The target is an alphaproteobacterial protein containing a DNA-binding helix-turn-helix domain, and the sequence used here may be only one domain of it. The site lies toward its C-terminal end, on a helical face running from Tyr60 to Glu65, the tail beyond it, and a neighbouring patch around Asp43 to Met45.

Target sequence: MDTSIPMNGGEGTLPMLNAAGEVTTLNAMEADMIRLAISKYNDQMTEVARCLGIGRSTLYRKVAEFGIESGR

The binder is a 122-residue nanobody, with starting sequence: QVQLVESGGGSVQAGGSLRLSCAASGSTSNIASLGWYRQAPGKQRELVAAIFDDGSTKYADFVKGRFTISRDNAKNTVYLQMNSLKPEDTAVYYCKAIVALPDPGGSFSSYWGQGTQVTVSS

Backbone model:
Amino acid sequence: MDTSIPMNGGEGTLPMLNAAGEVTTLNAMEADMIRLAISKYNDQMTEVARCLGIGRSTLYRKVAEFGIESGR
Amino acid sequence: QVQLVESGGGSVQAGGSLRLSCAASGSTSNIASLGWYRQAPGKQRELVAAIFDDGSTKYADFVKGRFTISRDNAKNTVYLQMNSLKPEDTAVYYCKAIVALPDPGGSFSSYWGQGTQVTVSS
């Protein structure tokens, strides 16, 4: 079977496989989703929290936990 | 807008203790968290411990009760008491502030200290 199937790429998407070709961990996917949301909503943390379905305090705890930087 | 000054790093033997301090100054009214991160050569910077504006804390799993984060709100200073130090704790330790602006157009920003070296010899 040809393995040249296009990656799940493009703006607003995340790859499901890591560089080793294995499914990403849940922690890695969560961190990447938070980074994507912050980028998409221009660091507007109230909107990020709303779109992720979590409270703002929970969002800041995850930002600290995963070492996430602002998009600026 | 926020300046962070770390102190307390140094060299100790395994099993020893160090106490890191991080003094925050400037526009400190909207700090959502203050925390410690570390970076060993060739590794990514990782959370060690953080304290949030509600007083709650988060520790990395590798801390395993050996470190304690605390905050003196009157001085805008956060401390990391590091006990039972191991050679694998050797790293540059950075203080980080996360500032959460309250307005609808606001955003979060992070500010880093200069880093302080912790070296644990076997």

Residues are numbered sequentially along each chain, not by an antibody scheme. All structures and binding outcomes here come from computation, not measurement. Each candidate is made from the running best, initially the starting design, and compared with it.

## Candidate 1: Phe108Ile

The binder's Phe108, in CDR3, lies against the target's Ile38, Met45, Tyr60, Val63, Glu69 and Ser70. Replacing it with isoleucine is predicted to weaken binding greatly, and the starting design is retained. The candidate has no reliable placement on the target, so its contacts cannot be read. A smaller, branched side chain may be unable to cover this largely hydrophobic pocket.

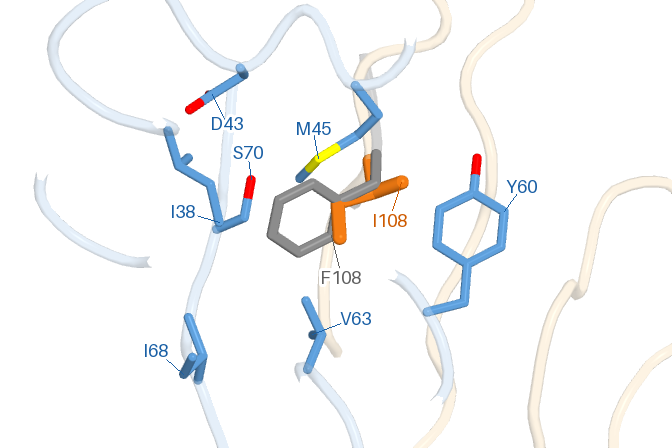
Phe108Ile is shown near the target's Ile38, Met45, Tyr60 and Val63, with the old side chain gray, the new one orange and target residues blue. Here and below, any dashes link polar atoms that lie close in one sampled model; the text goes by what most predictions agree on, which may be fewer bonds.

## Candidate 2: Lys58Leu

Lys58, in the binder's CDR2, rests against the target's Glu65. With leucine here, predicted affinity rises, and the candidate becomes the running best. Leu58 keeps the same contact. The lysine was not modelled in a salt bridge despite the nearby acid, so the position probably calls for nonpolar packing against the glutamate's carbon chain, which leucine supplies without a charge to desolvate.

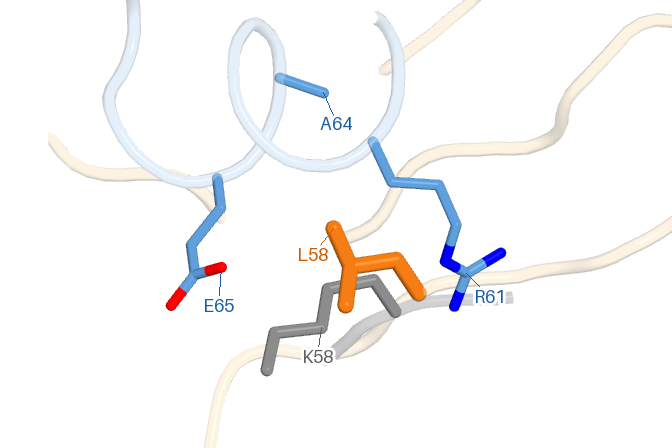
Lys58Leu is shown with the target's Arg61, Ala64 and Glu65.

## Candidate 3: Gly106Asp

In the running best, Gly106 of CDR3 forms a main-chain hydrogen bond with the target's Met45. Aspartate here is predicted to be harmless but no help, and is not kept. Asp106 preserves that bond, contacts Met45 and Tyr60, hydrogen-bonds to Tyr60 and forms a salt bridge with Arg56. The binder's Asp53 also pairs with Arg56. The added contacts do not explain the unchanged outcome, though the cost of partly burying a charge may offset them.

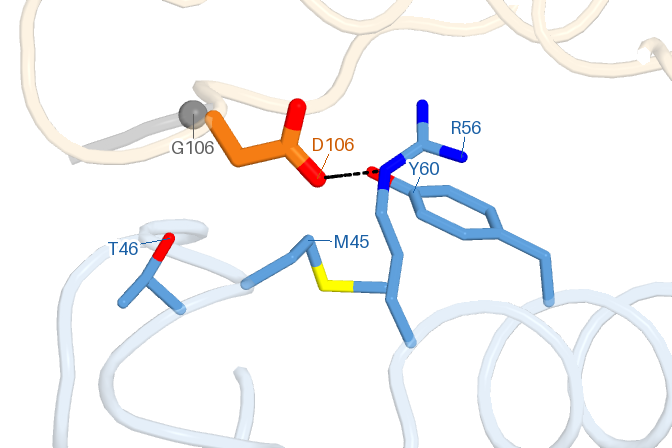
Gly106Asp is shown with the target's Met45, Thr46, Arg56 and Tyr60.

## Candidate 4: Ile98Met

The binder's Ile98, in CDR3, leans on the target's Tyr60. Methionine leaves predicted affinity about level, so isoleucine stays. The longer side chain also reaches Val63 and Ala64, and packing grows elsewhere, but the binder's Lys96 loses its salt bridge with the target's Glu69. These changes may cancel, and either hydrophobic residue appears to suit the helix surface.

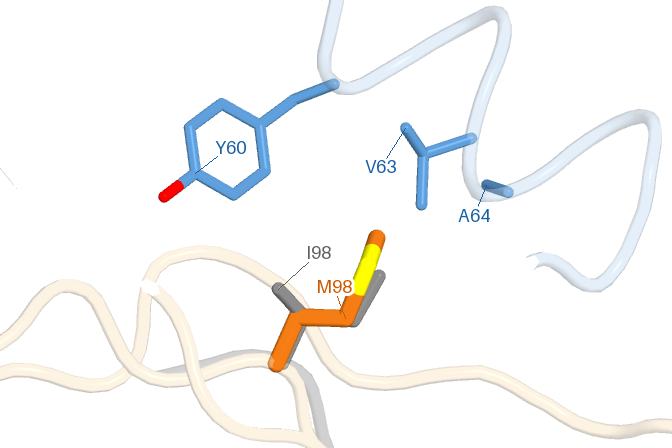
Ile98Met is shown with the target's Tyr60, Val63 and Ala64.

## Candidate 5: Phe52Tyr and Ser110Thr

Phe52 in CDR2 covers the target's Arg61 and Ala64, while Ser110 in CDR3 hydrogen-bonds to Glu69. With both replaced, the modelled interaction gets much weaker, and neither replacement is kept. Tyr52 retains its packing and adds a hydrogen bond to the Arg61 backbone, while Thr110 keeps the bond to Glu69 and also rests against it. These contacts do not account for the loss, which cannot be assigned to either replacement alone.

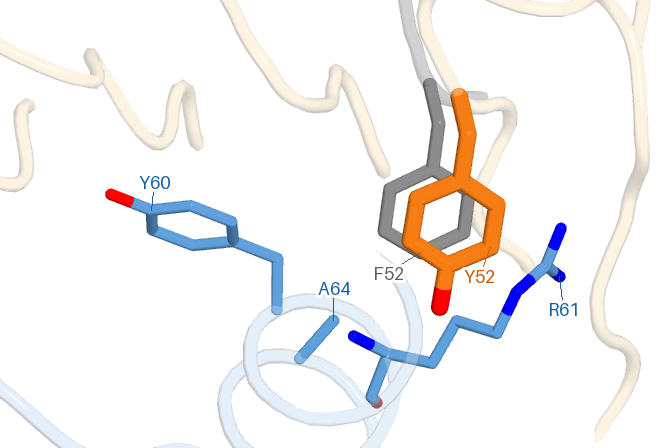
Phe52Tyr is shown with the target's Tyr60, Arg61 and Ala64.

## Candidate 6: Leu58Asp

Aspartate replaces the binder's Leu58, which sits against the target's Glu65. The candidate underperforms in silico, and leucine remains. Asp58 loses Glu65 and only grazes Arg61. A short, acidic side chain probably gives up the nonpolar contact and may also be repelled by the glutamate.

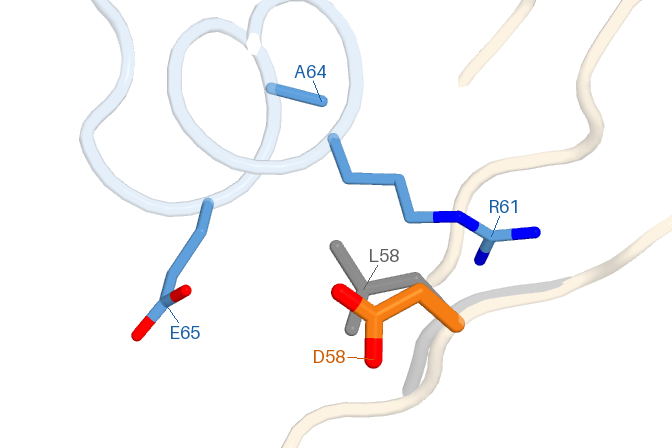
Leu58Asp is shown with the target's Arg61, Ala64 and Glu65.

## Candidate 7: Phe108Ile

This replacement returns, now alongside Leu58. Here the binder's Phe108 contacts the target's Ile38, Met45, Tyr60, Glu69 and Ser70, and shares a main-chain hydrogen bond with Asp43. Predicted affinity again falls sharply, leaving the running best unchanged. This time the contacts can be read: Ile108 reaches only Asp43 and Met45, and the binder's Gly105 loses its main-chain bonds to Met45 and Thr46. The aromatic ring seems both to fill the pocket and to steady the adjoining loop.

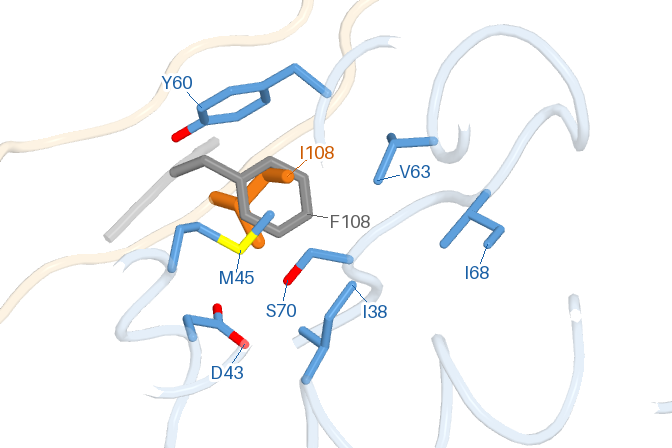
Phe108Ile is shown with the target's Ile38, Asp43, Met45, Tyr60 and Val63.

## Candidate 8: Phe108Gly

Glycine removes the ring of the binder's Phe108 from between the target's Ile38, Met45 and Tyr60 altogether. This is predicted to be very harmful and is not adopted. The binder shifts on the target, and Gly108 merely brushes Asp43 and Ser70. The Gly105 main-chain bonds and the Lys96 salt bridge disappear, despite some new contacts along the helices. Position 108 probably anchors the binder's orientation.

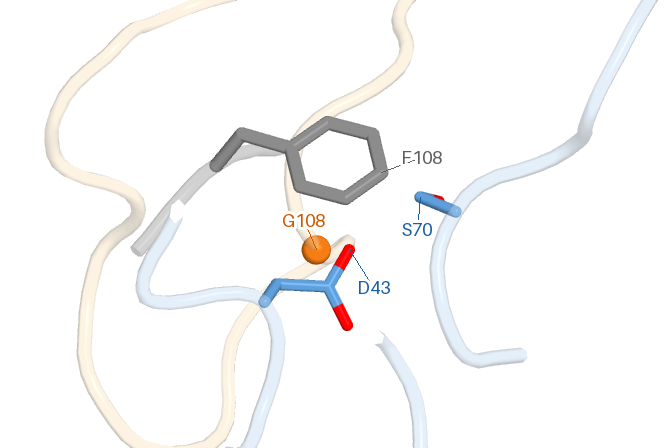
Phe108Gly is shown with the target's Asp43 and Ser70, with the old binder laid onto the new pose.

## Candidate 9: Ser110Arg

The binder's Ser110, hydrogen-bonded to the target's Glu69, becomes arginine. The replacement is predicted to weaken binding severely, and serine stays. No dependable pose emerges, so the cause is uncertain. Arginine could in principle pair with glutamate, but it may be too bulky here or be repelled by the target's Arg72.

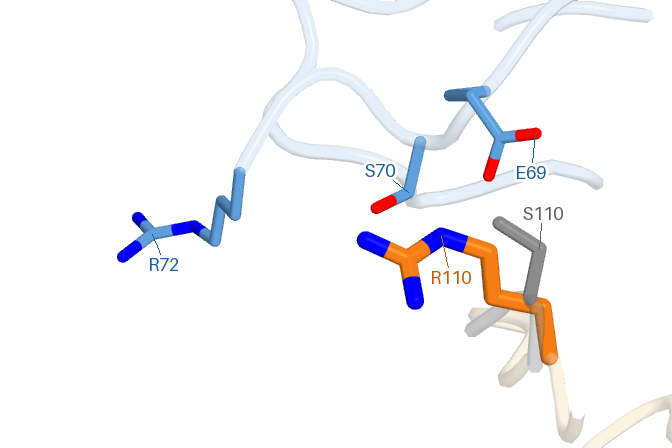
Ser110Arg is shown with the target's Glu69, Ser70 and Arg72.

## Candidate 10: Gly105Ser

Gly105 in CDR3 uses its backbone to hydrogen-bond with the target's Gln44, Met45 and Thr46. Serine performs about equally in silico and is not carried forward. Ser105 loses those bonds and keeps only a faint contact with Gln44. The contacts do not explain the level result, which suggests that these particular bonds are dispensable.

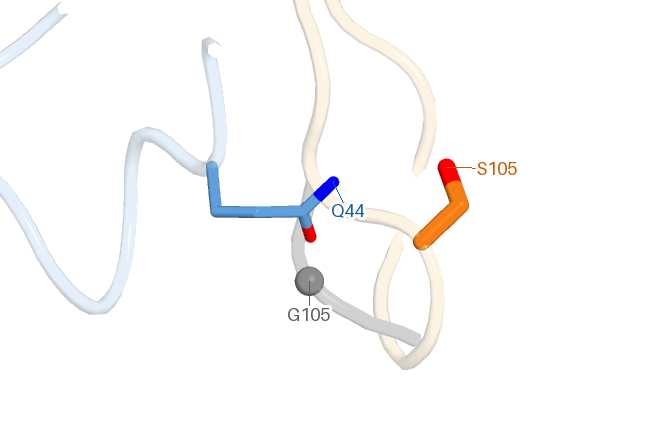
Gly105Ser is shown with the target's Gln44.

## Candidate 11: Phe108Trp and Ser109Asp

The binder's Phe108 occupies the pocket lined by the target's Ile38, Met45 and Tyr60, while Ser109 lies only lightly against Ser70. Together the replacements are predicted to strengthen binding, and both enter the running best.

Trp108 keeps the ring's packing partners and extends to Asp43, Val63 and Ile68. It also hydrogen-bonds to Asp43 and, through its backbone, to Ser70 and Arg72. Asp109 forms a salt bridge with Arg72, while the binder's Lys96 and Ser110 give up their polar links to Glu69. Fuller packing and the new charge pair are both plausible causes, and this candidate cannot separate them.

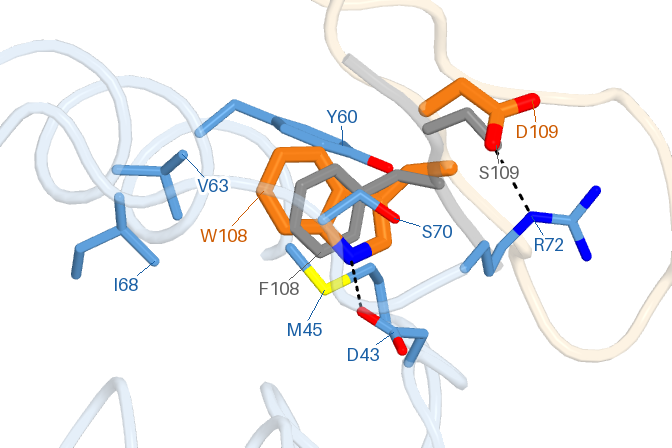
Phe108Trp and Ser109Asp are shown with the target's Asp43, Met45, Tyr60, Val63, Ile68, Ser70 and Arg72.

## Candidate 12: Leu58Ser and Trp108Pro

The binder's Leu58 contacts the target's Glu65, and Trp108 spans the pocket from Ile38 to Ser70. With serine and proline in their places, the modelled interaction becomes far weaker, and both are discarded. The complex cannot be modelled with confidence. Each replacement removes nonpolar surface, and proline also restricts the backbone, but their separate effects are unknown.

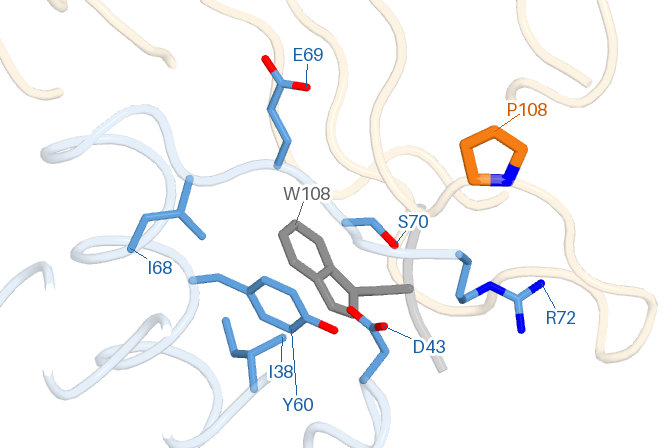
Trp108Pro is shown with the target's Ile38, Asp43, Tyr60, Ile68 and Ser70, with the variant laid onto the earlier design's pose.

## Candidate 13: Ala100Pro

Ala100 in CDR3 touches the target's Tyr60. Proline makes little difference to predicted affinity, so alanine is retained. Pro100 still meets Tyr60, and small packing gains elsewhere accompany lost hydrogen bonds to Gln44 and Thr46. Either compact, nonpolar residue seems adequate beside the tyrosine ring.

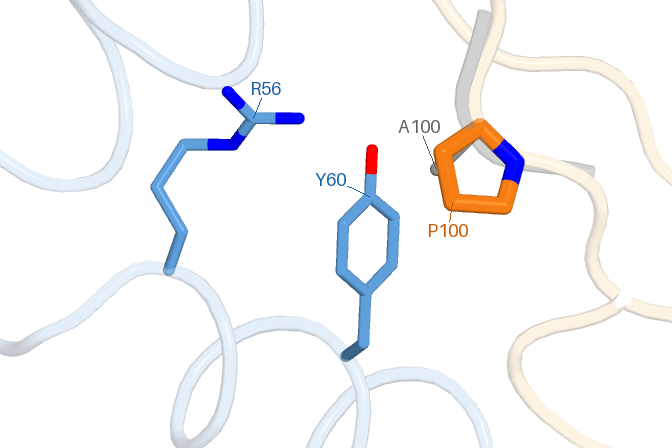
Ala100Pro is shown with the target's Arg56 and Tyr60.

## Candidate 14: Trp108Leu

Leucine replaces the binder's Trp108, whose partners include the target's Ile38, Asp43, Met45, Tyr60, Val63 and Ile68. The candidate underperforms by a wide margin in silico, and tryptophan stays. Leu108 packs against only Met45 and Tyr60, keeping a backbone bond to Ser70. The Lys96 salt bridge with Glu69 returns but evidently cannot compensate. As with isoleucine, hydrophobicity seems insufficient without the breadth of an aromatic ring.

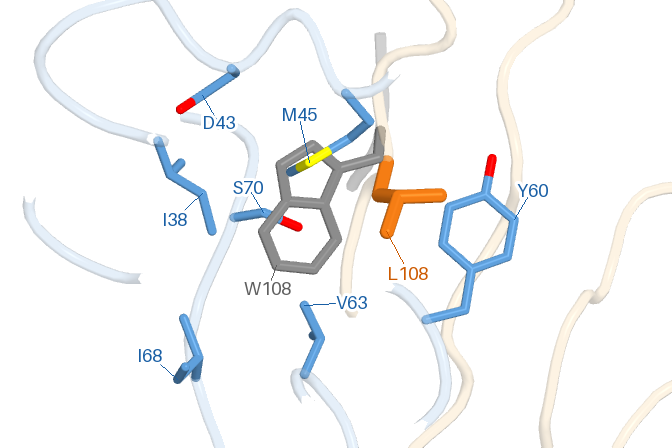
Trp108Leu is shown with the target's Ile38, Asp43, Met45, Tyr60, Val63 and Ile68.

## Candidate 15: Leu58Gly

The binder's Leu58, lying against the target's Glu65, is reduced to glycine. Predicted affinity falls, and the running best stands. Gly58 makes no consistent contact, and neighbouring Thr57 loses its backbone hydrogen bond to the target's Arg61, although Asp54 gains a salt bridge there. Since glycine is uncharged, the result suggests that leucine contributes packing of its own, beyond removing lysine's charge.

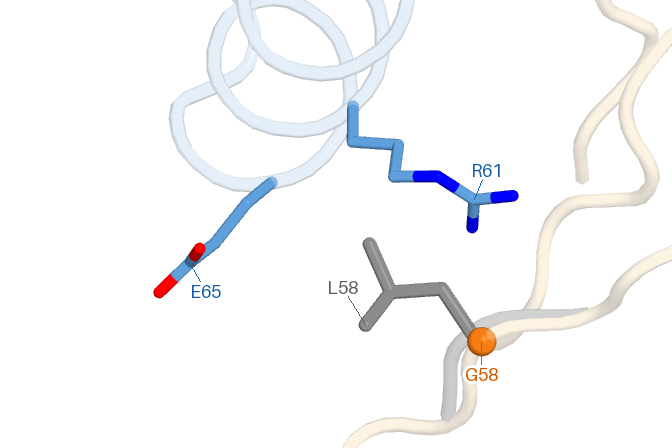
Leu58Gly is shown with the target's Arg61 and Glu65.

## Candidate 16: Ser107His

Ser107 in CDR3 hydrogen-bonds to the target's Gln44 and contacts Arg72. Histidine is predicted to be helpful and joins the running best. His107 trades the hydrogen bond for packing against Asp43, Gln44 and Arg72, while the binder's Pro104 loses a backbone bond to Thr46. A flat, polar ring probably covers this hydrophilic patch better than a small hydroxyl does.

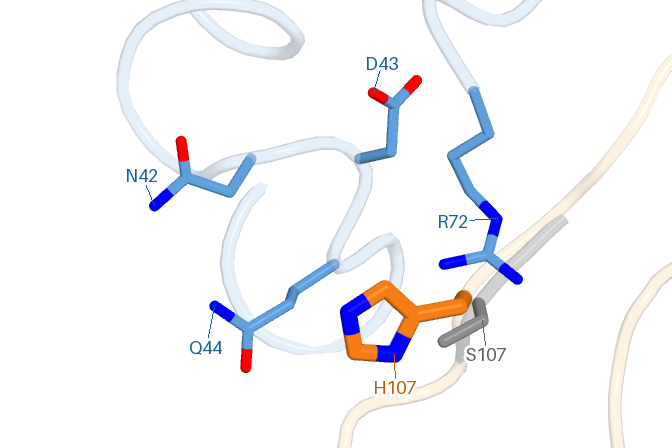
Ser107His is shown with the target's Asn42, Asp43, Gln44 and Arg72.

## Candidate 17: Trp108Phe

The binder's Trp108, which fills the pocket and hydrogen-bonds to the target's Asp43, Ser70 and Arg72, reverts to phenylalanine while His107 and Asp109 remain. The modelled interaction gets weaker, so tryptophan is kept. Phe108 retains much of the packing but loses Val63, Ile68 and those hydrogen bonds. This isolates a benefit of tryptophan in this background, probably from its larger ring and its ability to donate a hydrogen bond.

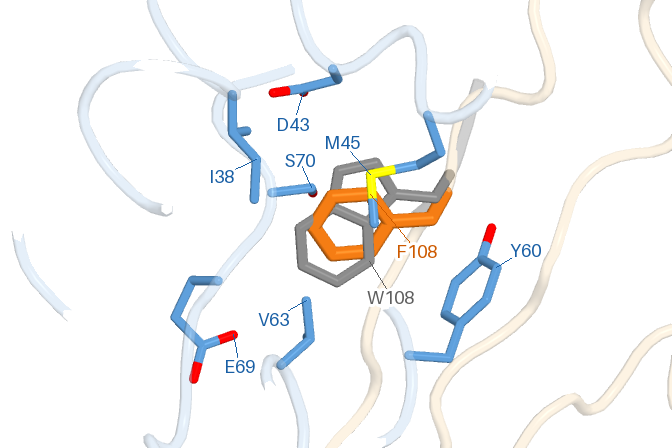
Trp108Phe is shown with the target's Ile38, Asp43, Met45, Tyr60, Val63 and Ser70.

## The resulting design

The best design overall is candidate 16, carrying Lys58Leu, Ser107His, Phe108Trp and Ser109Asp. It far outperforms the starting design in silico, and its interface is modelled with confidence.

Final sequence: QVQLVESGGGSVQAGGSLRLSCAASGSTSNIASLGWYRQAPGKQRELVAAIFDDGSTLYADFVKGRFTISRDNAKNTVYLQMNSLKPEDTAVYYCKAIVALPDPGGHWDSYWGQGTQVTVSS

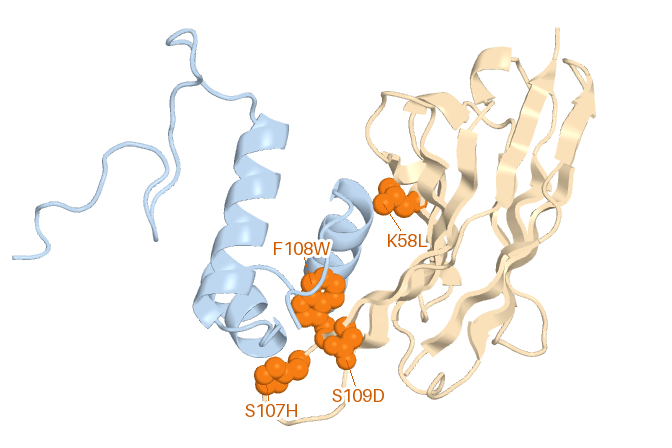
The whole final complex is shown with the target pale blue, the binder pale orange and the side chains that differ from the start as orange spheres.

The predictions favor, above all, a large aromatic residue at binder position 108, in the target pocket formed by Ile38, Met45, Tyr60, Val63 and Ile68. Tryptophan is preferred to phenylalanine. Beside it, they favor histidine at 107 against Asp43, Gln44 and Arg72. Aspartate at 109 pairs with Arg72, although its benefit is never tested alone.

Along the target's helix, the predictions favor leucine at 58 against Glu65. The binder's Phe52, Ile98 and Ala100 cover Tyr60, Arg61 and Ala64, with methionine tolerated at 98 and proline at 100. Tyr37, Lys96 and Trp112 supply hydrogen bonds to the target's Ala64, Ile68 and Glu69, respectively, but are not varied.

The predictions disfavor aliphatic residues or glycine at 108, aspartate or glycine at 58, arginine at 110, and the combination of Tyr52 with Thr110. Extra polar contacts alone, as at 106, bring no predicted gain, and the modelled interface responds most consistently to close packing at 108 and 58.